Biochemist: The binder covers a surface of strands and loops on our target, a TnsA-like heteromeric transposase endonuclease subunit from Actinomycetes.

The target sequence is: MGDAVVALDRVPADDFGFTLSLRDAAGGDRFVRLRQCGHLTLEQAAPVRTFRWSRGLGHFPGWWSVTTGHHVGYESWLERDHVRALDFDRDVVGIASQPFWLHWSDGRRKRRHTPDYFARLTDGSGAVIDVRADDAIEPKDAEAFAVTAQACEQVGWRYRRVGVLDPVLAENVRTE

The starting 75-residue minibinder is: DIDALMALFGQLSDEQEDILLTIYMLYRYNGPGNPSPFGDKDDDKDDDDDKDKDKEKDRARIAELIARLMALLAQ

Modelled complex:
């Protein structure tokens, strides 16, 4: 029922299924088939987009992550709350912001979406997180989120679209 | 032929496969109406002027990747 906005005929009919493009730590810019990405350390991928605030005169601070031992970027206070929550999650052992473009076709054009975070889990699997407040989701965003969820299902990754944190949880991550 | 390309992938190292796939996808994205997969870093929407510049960069990237793949295969 929650997936009624995703038309199954919008799943890519691409020759190789879903593909990712990314900047990995070792190999530079590349494509990889989603089903064949196990040789990559996606949690160490460089962001594929320039952070909007870093292009202007203002500087948006990164979150220093105990999990990764370096700063992880964010573009809003909502994203900061969620990257902090990932950093406190005992199942998360790596975090990359804007880790890749997911590519698909909607039958007319090539489409792409970059999730806000990829988290490597203790069992070796992944979690993909899109951060968007419930009241800020436009139809094309919902489409991209649904396609991303479908792609994650194919490879056993968790997918979450997260919004405003519960007030109690938000207070805990902000005071830590 | 996609089946033949997939069989070739099975014979390549992961790095060689990634390079070949990257060449193929850049070639496919060079068609009209397709955004460059690496070009526009502002968002996930198309921009007509950026498409043309990005497509020229993508073609140069293809030539570079072919040279890299041939060097790896010569080893």
């Amino acid at each position: 029922m929650g997936d009624a906005v995703v038309a199954l005929d919008r799943v890519p009919a691409d020759d190789f299924g879903f593909t990712l493009s990314l900047r990995d730590a070792a190999g530079g810019d590349r494509f990889v088939r989603l089903r064949q990405c196990g040789h990559l350390t996606l949690e160490q991928a460089a962001p594929v987009r320039t952070f909007r605030w870093s292009r202007g005169l203002g500087h948006f601070p990164g979150w220093w992550s105990v999990t990764t031992g370096h700063h992880v970027g964010y573009e809003s206070w909502l994203e900061r709350d969620h990257v902090r929550a990932l950093d406190f999650d005992r199942d998360v052992v790596g975090i990359a912001s804007q880790p890749f473009w997911l590519h698909w076709s909607d039958g007319r054009r090539k489409r792409r979406h970059t999730p806000d975070y990829f988290a490597r889990l203790t069992d070796g699997s992944g979690a993909v997180i899109d951060v968007r407040a419930d009241d800020a989701i436009e139809p094309k965003d919902a489409e991209a989120f649904a396609v991303t969820a479908q792609a994650c299902e194919q490879v056993g990754w968790r997918y979450r679209r997260v919004g405003v944190l519960d007030p109690v949880l938000a207070e805990n991550v902000r005071t830590e | 032929d996609i089946d033949a390309l997939m069989a070739l992938f099975g014979q390549l190292s992961d790095e060689q496969e990634d390079i070949l796939l990257t060449i193929y996808m850049l070639y496919r994205y060079n068609g009209p109406g397709n955004p460059s997969p690496f070009g526009d870093k502002d968002d996930d929407k198309d921009d007509d002027d950026d498409k043309d510049k990005d497509k020229e960069k993508d073609r140069a990237r293809i030539a570079e990747l072919i040279a890299r793949l041939m060097a790896l295969l010569a080893q």

Structural biologist: All structures and outcomes here come from model predictions rather than experiments. Each variant is compared with the baseline, the best design so far.

Biochemist: Do the binder substitutions I to P at position 2 and F to L at position 38 improve complementarity?

Structural biologist: No, predicted binding worsens. In the baseline, I2 in the first helix touches target D15, and loop residue F38 lies against target S21, D29, R30 and F31. The variant has no reliable pose, and either substitution could be responsible.

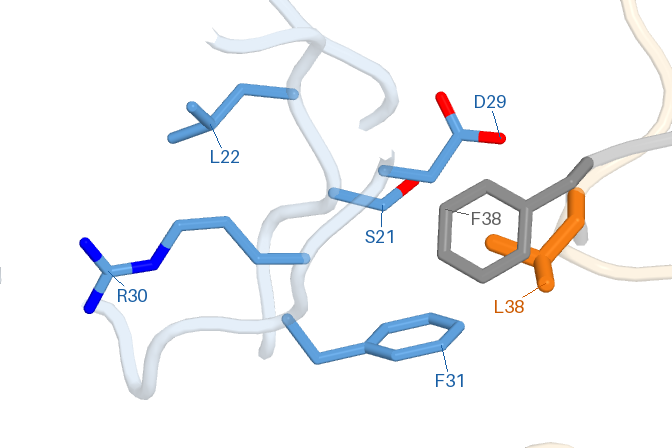
F to L at position 38 near target S21, D29, R30 and F31, with the old side chain gray, the new orange and the target blue. Here and below, any dashes link polar atoms that lie close in one sampled model; the text counts only contacts that most of the models share.

Biochemist: How does predicted affinity change with R to W at position 68?

Structural biologist: It falls, and the placement becomes uncertain. R68, in the third helix, has no stable target contact to lose, so the contacts leave this unexplained.

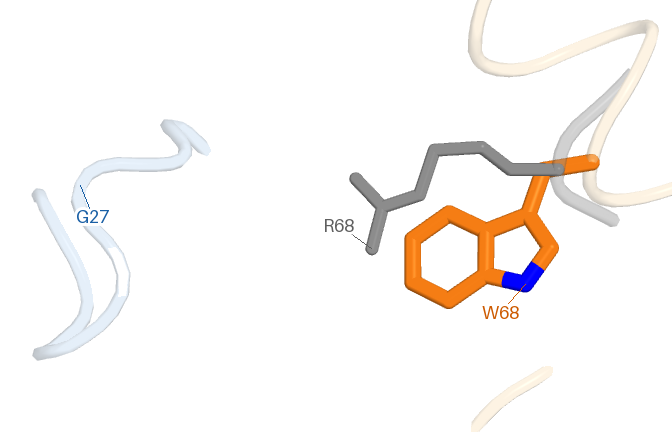
R to W at position 68, near target G27.

Biochemist: Is the interaction likely to be reinforced by D to G at position 18 with K to P at position 41?

Structural biologist: No, it is predicted to be severely undermined, with no dependable pose. D18, in the second helix, forms a salt bridge with target R30 and hydrogen-bonds to target H39; loop residue K41 makes no lasting contact. Glycine may loosen the helix, or proline distort the loop.

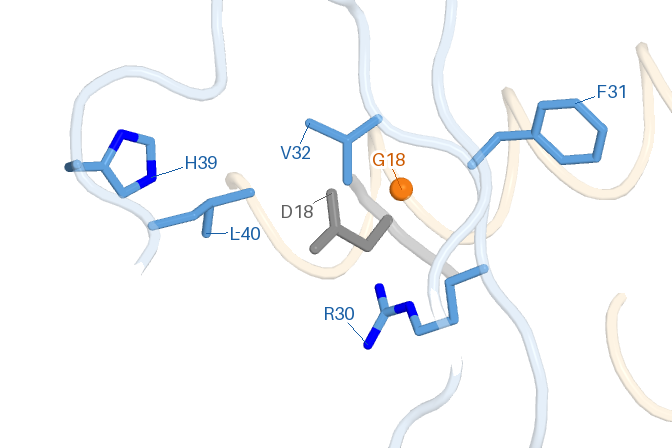
D to G at position 18, near target R30, V32 and H39.

Biochemist: What happens with T to N at position 22 and K to V at position 45?

Structural biologist: Predicted binding deteriorates, and no clear pose emerges. T22, in the second helix, nestles against target R30 and F31, hydrogen-bonding to the latter's backbone. Asparagine may fit less neatly, though the substitution at K45, a loop residue without steady contacts, could also contribute.

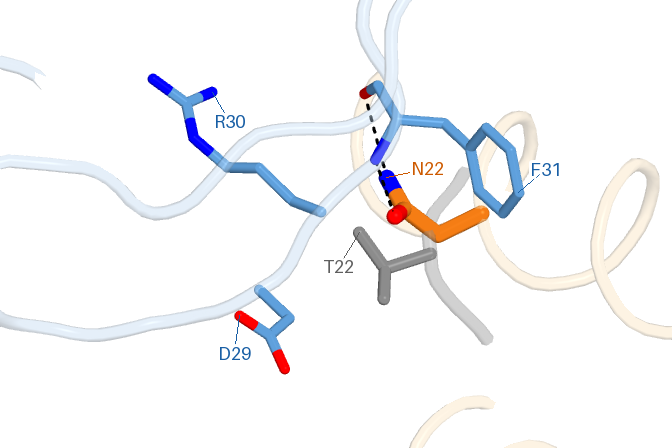
T to N at position 22, near target R30 and F31.

Biochemist: Do F to D at position 9 and M to K at position 25 improve the fit?

Structural biologist: No, predicted binding worsens sharply, leaving no trustworthy pose. From neighbouring helices, F9 meets target F16 and R33, and M25 meets target F16 and F31. Charges are probably unwelcome against those aromatic rings, but the two effects cannot be separated.

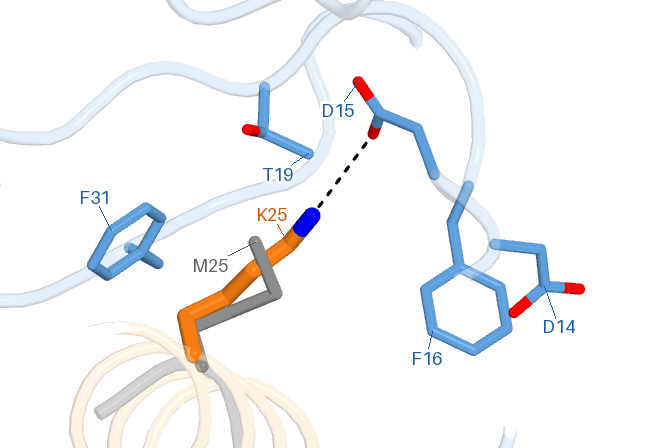
M to K at position 25, near target F16 and F31.

Biochemist: Describe the effect of D to Y at position 18 with N to W at position 34.

Structural biologist: Predicted affinity falls, and the pose is unresolved. Tyrosine cannot keep the salt bridge to target R30 and may crowd the site. Tryptophan also adds bulk, at a loop position with no firm contact in this baseline.

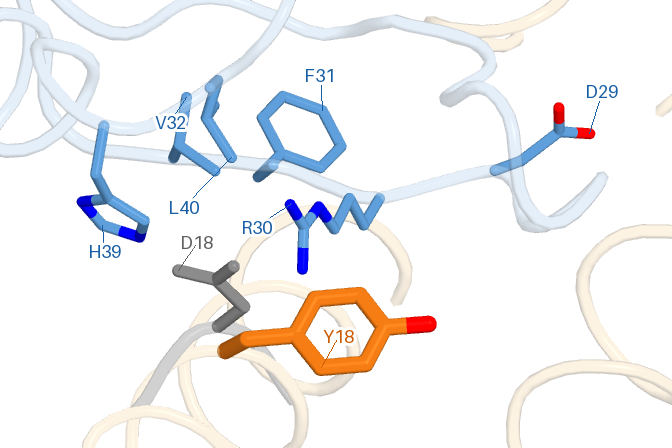
D to Y at position 18, near target R30, V32 and H39.

Biochemist: Do F to I at position 9 and D to N at position 40 reinforce the interaction?

Structural biologist: No, they are expected to undermine it, and the variant docks ambiguously. Isoleucine may cover target F16 and R33 less well than a flat ring. Loop residue D40 only grazes target R112, though losing its charge could matter.

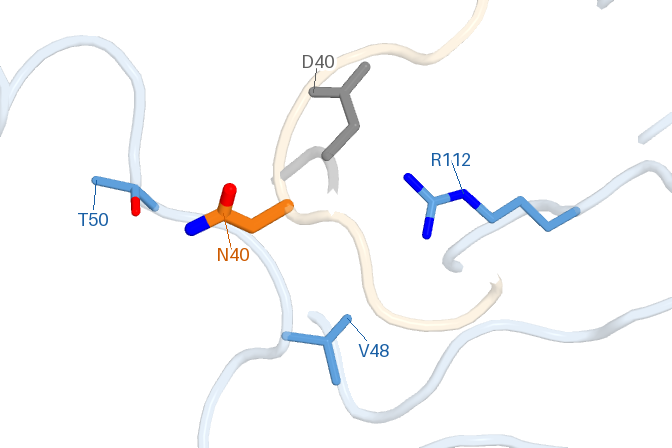
D to N at position 40, laid onto the earlier design's pose, near target T50 and R112.

Biochemist: What happens when the binder carries D to T at position 40?

Structural biologist: Predicted binding stays about level. T40 hydrogen-bonds to target T50, including backbone to backbone, and binder P37 gains a backbone hydrogen bond to target S21. Such bonds may merely replace ones to water. The baseline stands.

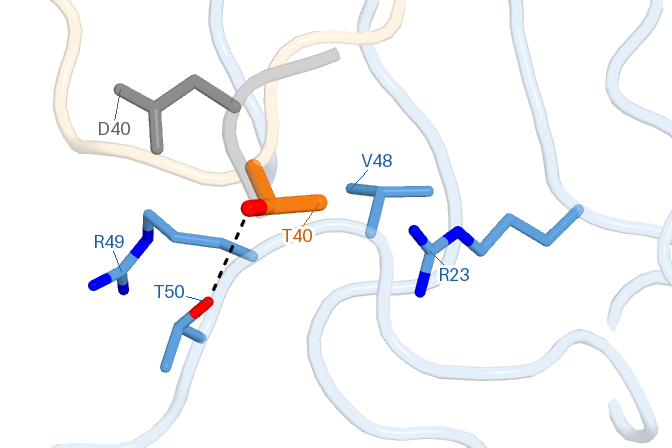
D to T at position 40, with the old binder laid onto the new pose, near target V48, R49 and T50.

Biochemist: Do L to F at position 21 and R to N at position 28 improve complementarity?

Structural biologist: No, predicted binding is essentially unchanged. Both sit in the second helix. F21 keeps leucine's contacts with target F16, F31, V32 and R33 and reaches target T19. However, N28 gives up the salt bridge to target D15, while escaping the like charge of target K110, and the first helix loses packing. Gains and losses may cancel, and neither substitution is kept.

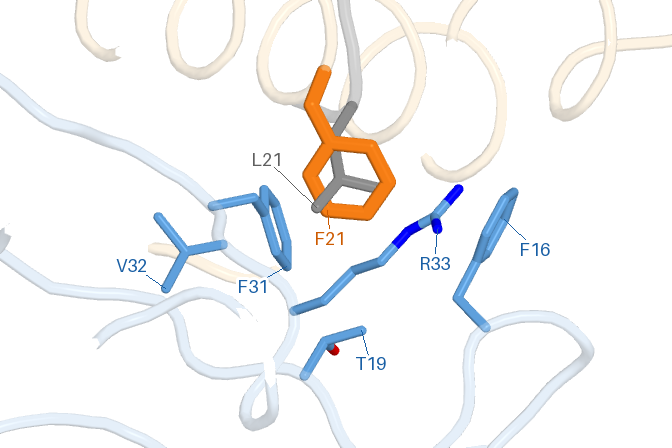
L to F at position 21, near target F16, T19, F31, V32 and R33.

Biochemist: How does predicted affinity respond to P to E at position 32 with G to S at position 39?

Structural biologist: It rises. Neither original residue holds the target steadily. Now E32, in the second helix, forms a salt bridge with target K110, and the backbone of loop residue S39 hydrogen-bonds to target R112. Both suit this positively charged patch, so the credit cannot be divided. This becomes the baseline.

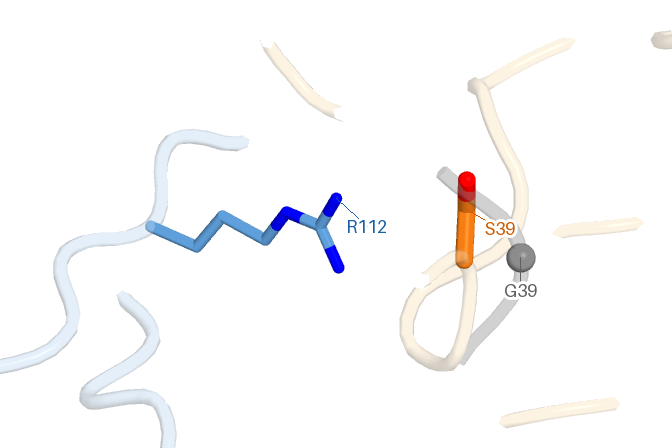
G to S at position 39, near target R112.

Biochemist: Is the interaction reinforced by E to Q at position 17 with F to L at position 38?

Structural biologist: No, it is predicted to weaken. In the second helix, E17's salt bridge with target R33 becomes a neutral hydrogen bond. L38 still touches target D29 and F31, but no longer S21 or R30. Binder I2 and L5 also lose their packing.

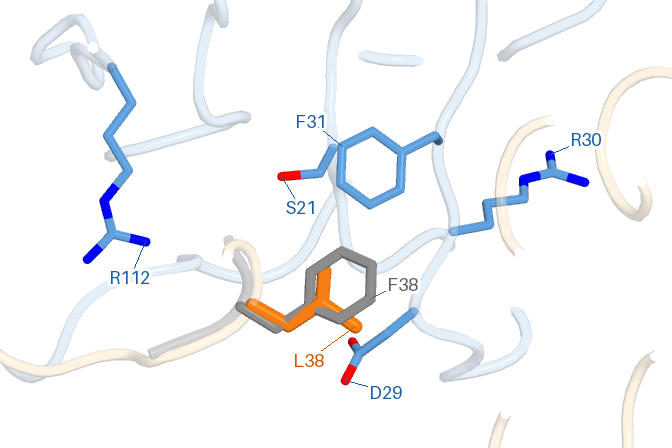
F to L at position 38, near target S21, D29, R30 and F31.

Biochemist: What happens with Y to Q at position 29?

Structural biologist: Modelled binding deteriorates. Y29, in the second helix, hydrogen-bonds to target H103 and rests against target K110; glutamine does neither, suggesting that the ring's reach and surface matter. Binder Y24 also loses its hydrogen bond to target D15, and F38 its contact with target S21.

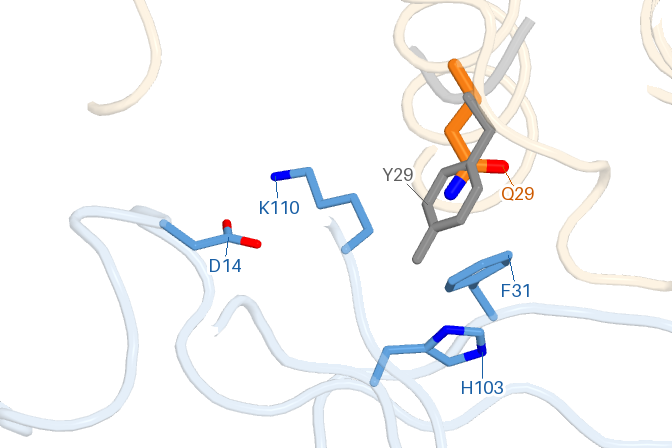
Y to Q at position 29, near target H103 and K110.

Biochemist: Do N to Q at position 34 and F to L at position 38 improve the fit?

Structural biologist: No, predicted binding is about the same, so the baseline stays. Q34 leans on target K110, as N34 now does. L38 again covers less, and binder Y29 loses its hydrogen bond to target H103. Leucine thus seems tolerable here, hinting that its partner substitutions contribute to the earlier declines.

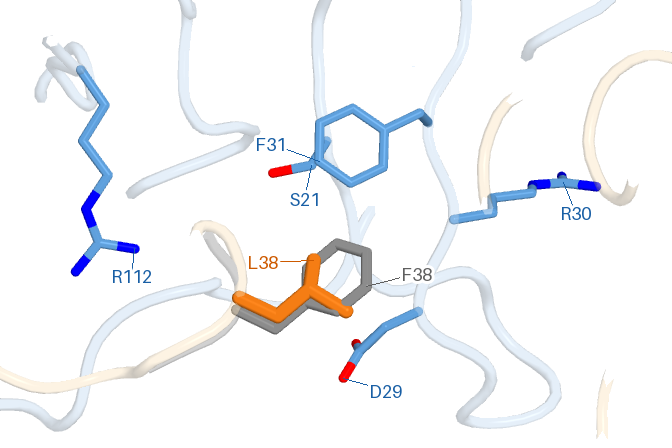
F to L at position 38, near target S21, D29, R30 and F31.

Biochemist: Describe the effect of M to I at position 6 with T to F at position 22.

Structural biologist: Predicted affinity falls steeply, with no credible pose. M6, in the first helix, lies against target F16 and R33. Phenylalanine lacks T22's hydroxyl for bonding to the backbone of target F31 and may be too large, though the branched I6 could share the blame.

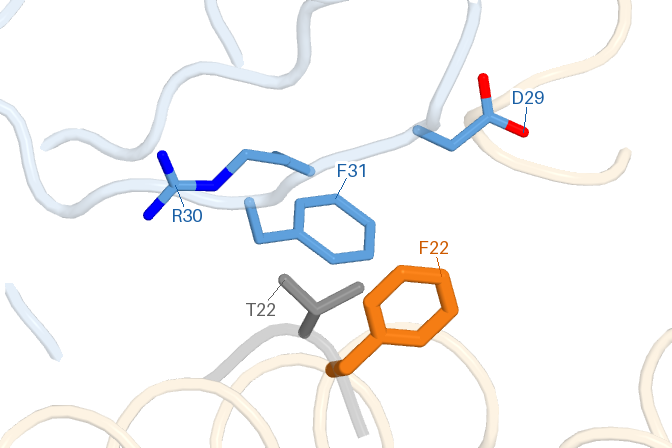
T to F at position 22, near target R30 and F31.

Biochemist: Is the interaction likely to be reinforced by D to S at position 18?

Structural biologist: Yes, it is predicted to strengthen, and this becomes the baseline. S18 gives up aspartate's contacts with target R30, V32 and H39 and hydrogen-bonds to the backbone of target F31. Binder Y24's bond to target D15 also goes. I infer that a small hydroxyl side chain suits this strand edge better than a charge; glycine has no hydroxyl, and tyrosine's lies much farther out.

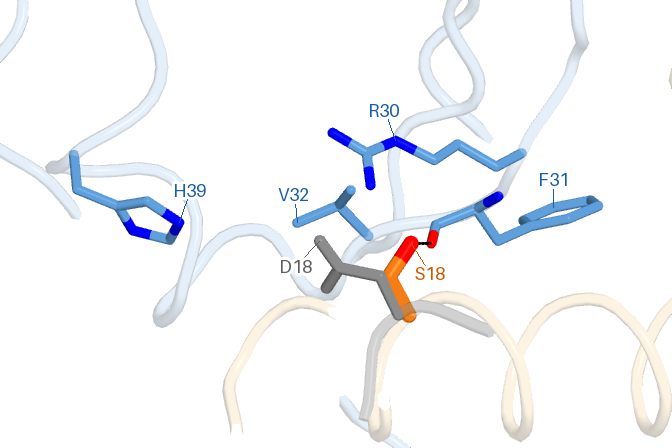
D to S at position 18, near target R30, F31, V32 and H39.

Biochemist: What happens with N to A at position 30 and I to M at position 66?

Structural biologist: Predicted binding improves, and both are carried forward. Neither helical position holds a target contact, before or after. Elsewhere, binder R61 gains a salt bridge with target D24, while binder D40 loses a hydrogen bond to target T50. The effect may be indirect, perhaps through steadier helices.

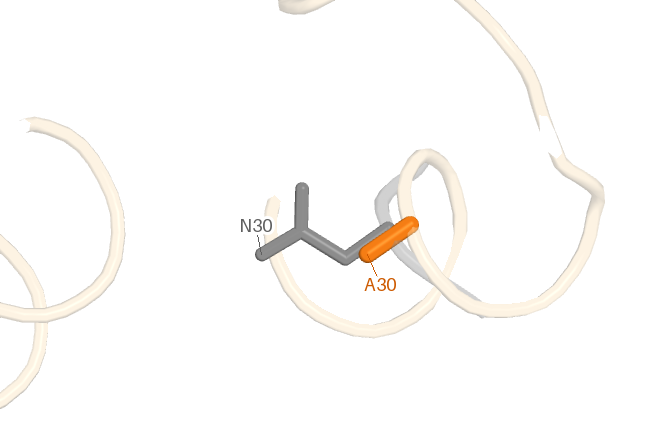
N to A at position 30, with no target residue close enough to draw.

Biochemist: Does F to R at position 38 improve complementarity?

Structural biologist: No, predicted binding worsens greatly, and the pose shifts. The ring's packing against target S21, D29, R30 and F31 gives way to a backbone hydrogen bond with target D29. Binder S18 now touches target R30, but links to target D14, H103 and R112 are lost. Since leucine can be tolerated, this site probably needs a nonpolar side chain.

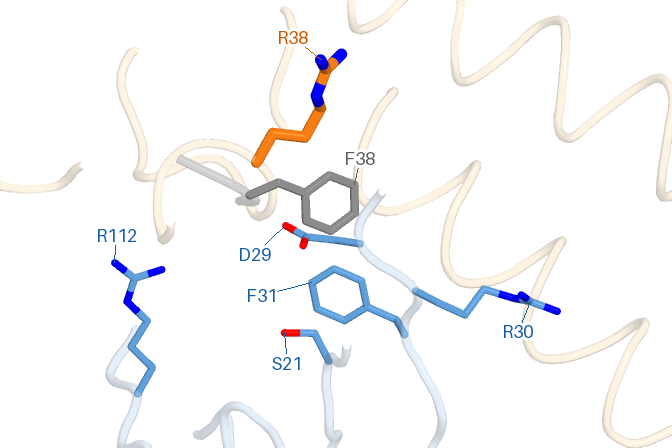
F to R at position 38, near target S21, D29, R30 and F31.

Biochemist: Which design is best overall?

Structural biologist: The one combining S18, A30, E32, S39 and M66. It is predicted to bind far better than the start, with a confidently modelled interface, although E32's salt bridge does not persist in it.

Its sequence is: DIDALMALFGQLSDEQESILLTIYMLYRYAGEGNPSPFSDKDDDKDDDDDKDKDKEKDRARIAELMARLMALLAQ

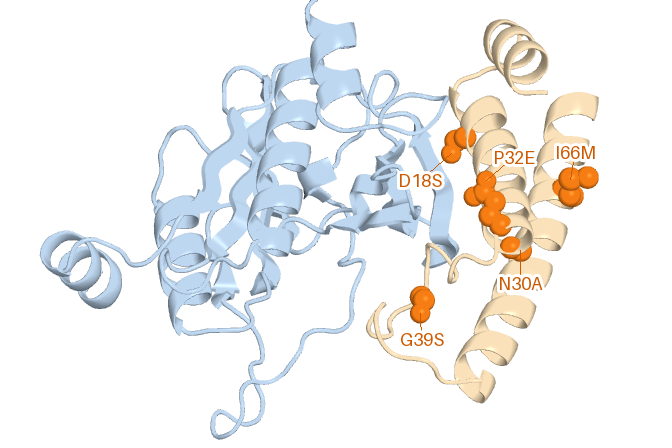
The final complex, with the target pale blue, the binder pale orange and side chains that differ from the start as orange spheres.

Biochemist: What does this target want from a binder?

Structural biologist: The predictions favor nonpolar cover for target F16 and F31, supplied by binder M6, F9, L21, M25 and F38. They favor small hydroxyl side chains at binder positions 18 and 22, bonding to the backbone of target F31, and tyrosine at 29, reaching target H103 and K110. Around that core, binder E17 pairs with target R33, binder R61 with target D24, and the loop backbone holds target R112.

They disfavor arginine at 38, glutamine at 29 and tryptophan at 68. Less certainly, since those substitutions come in pairs, they argue against charges at 9 and 25, glycine at 18, and bulky rings at 18 or 22.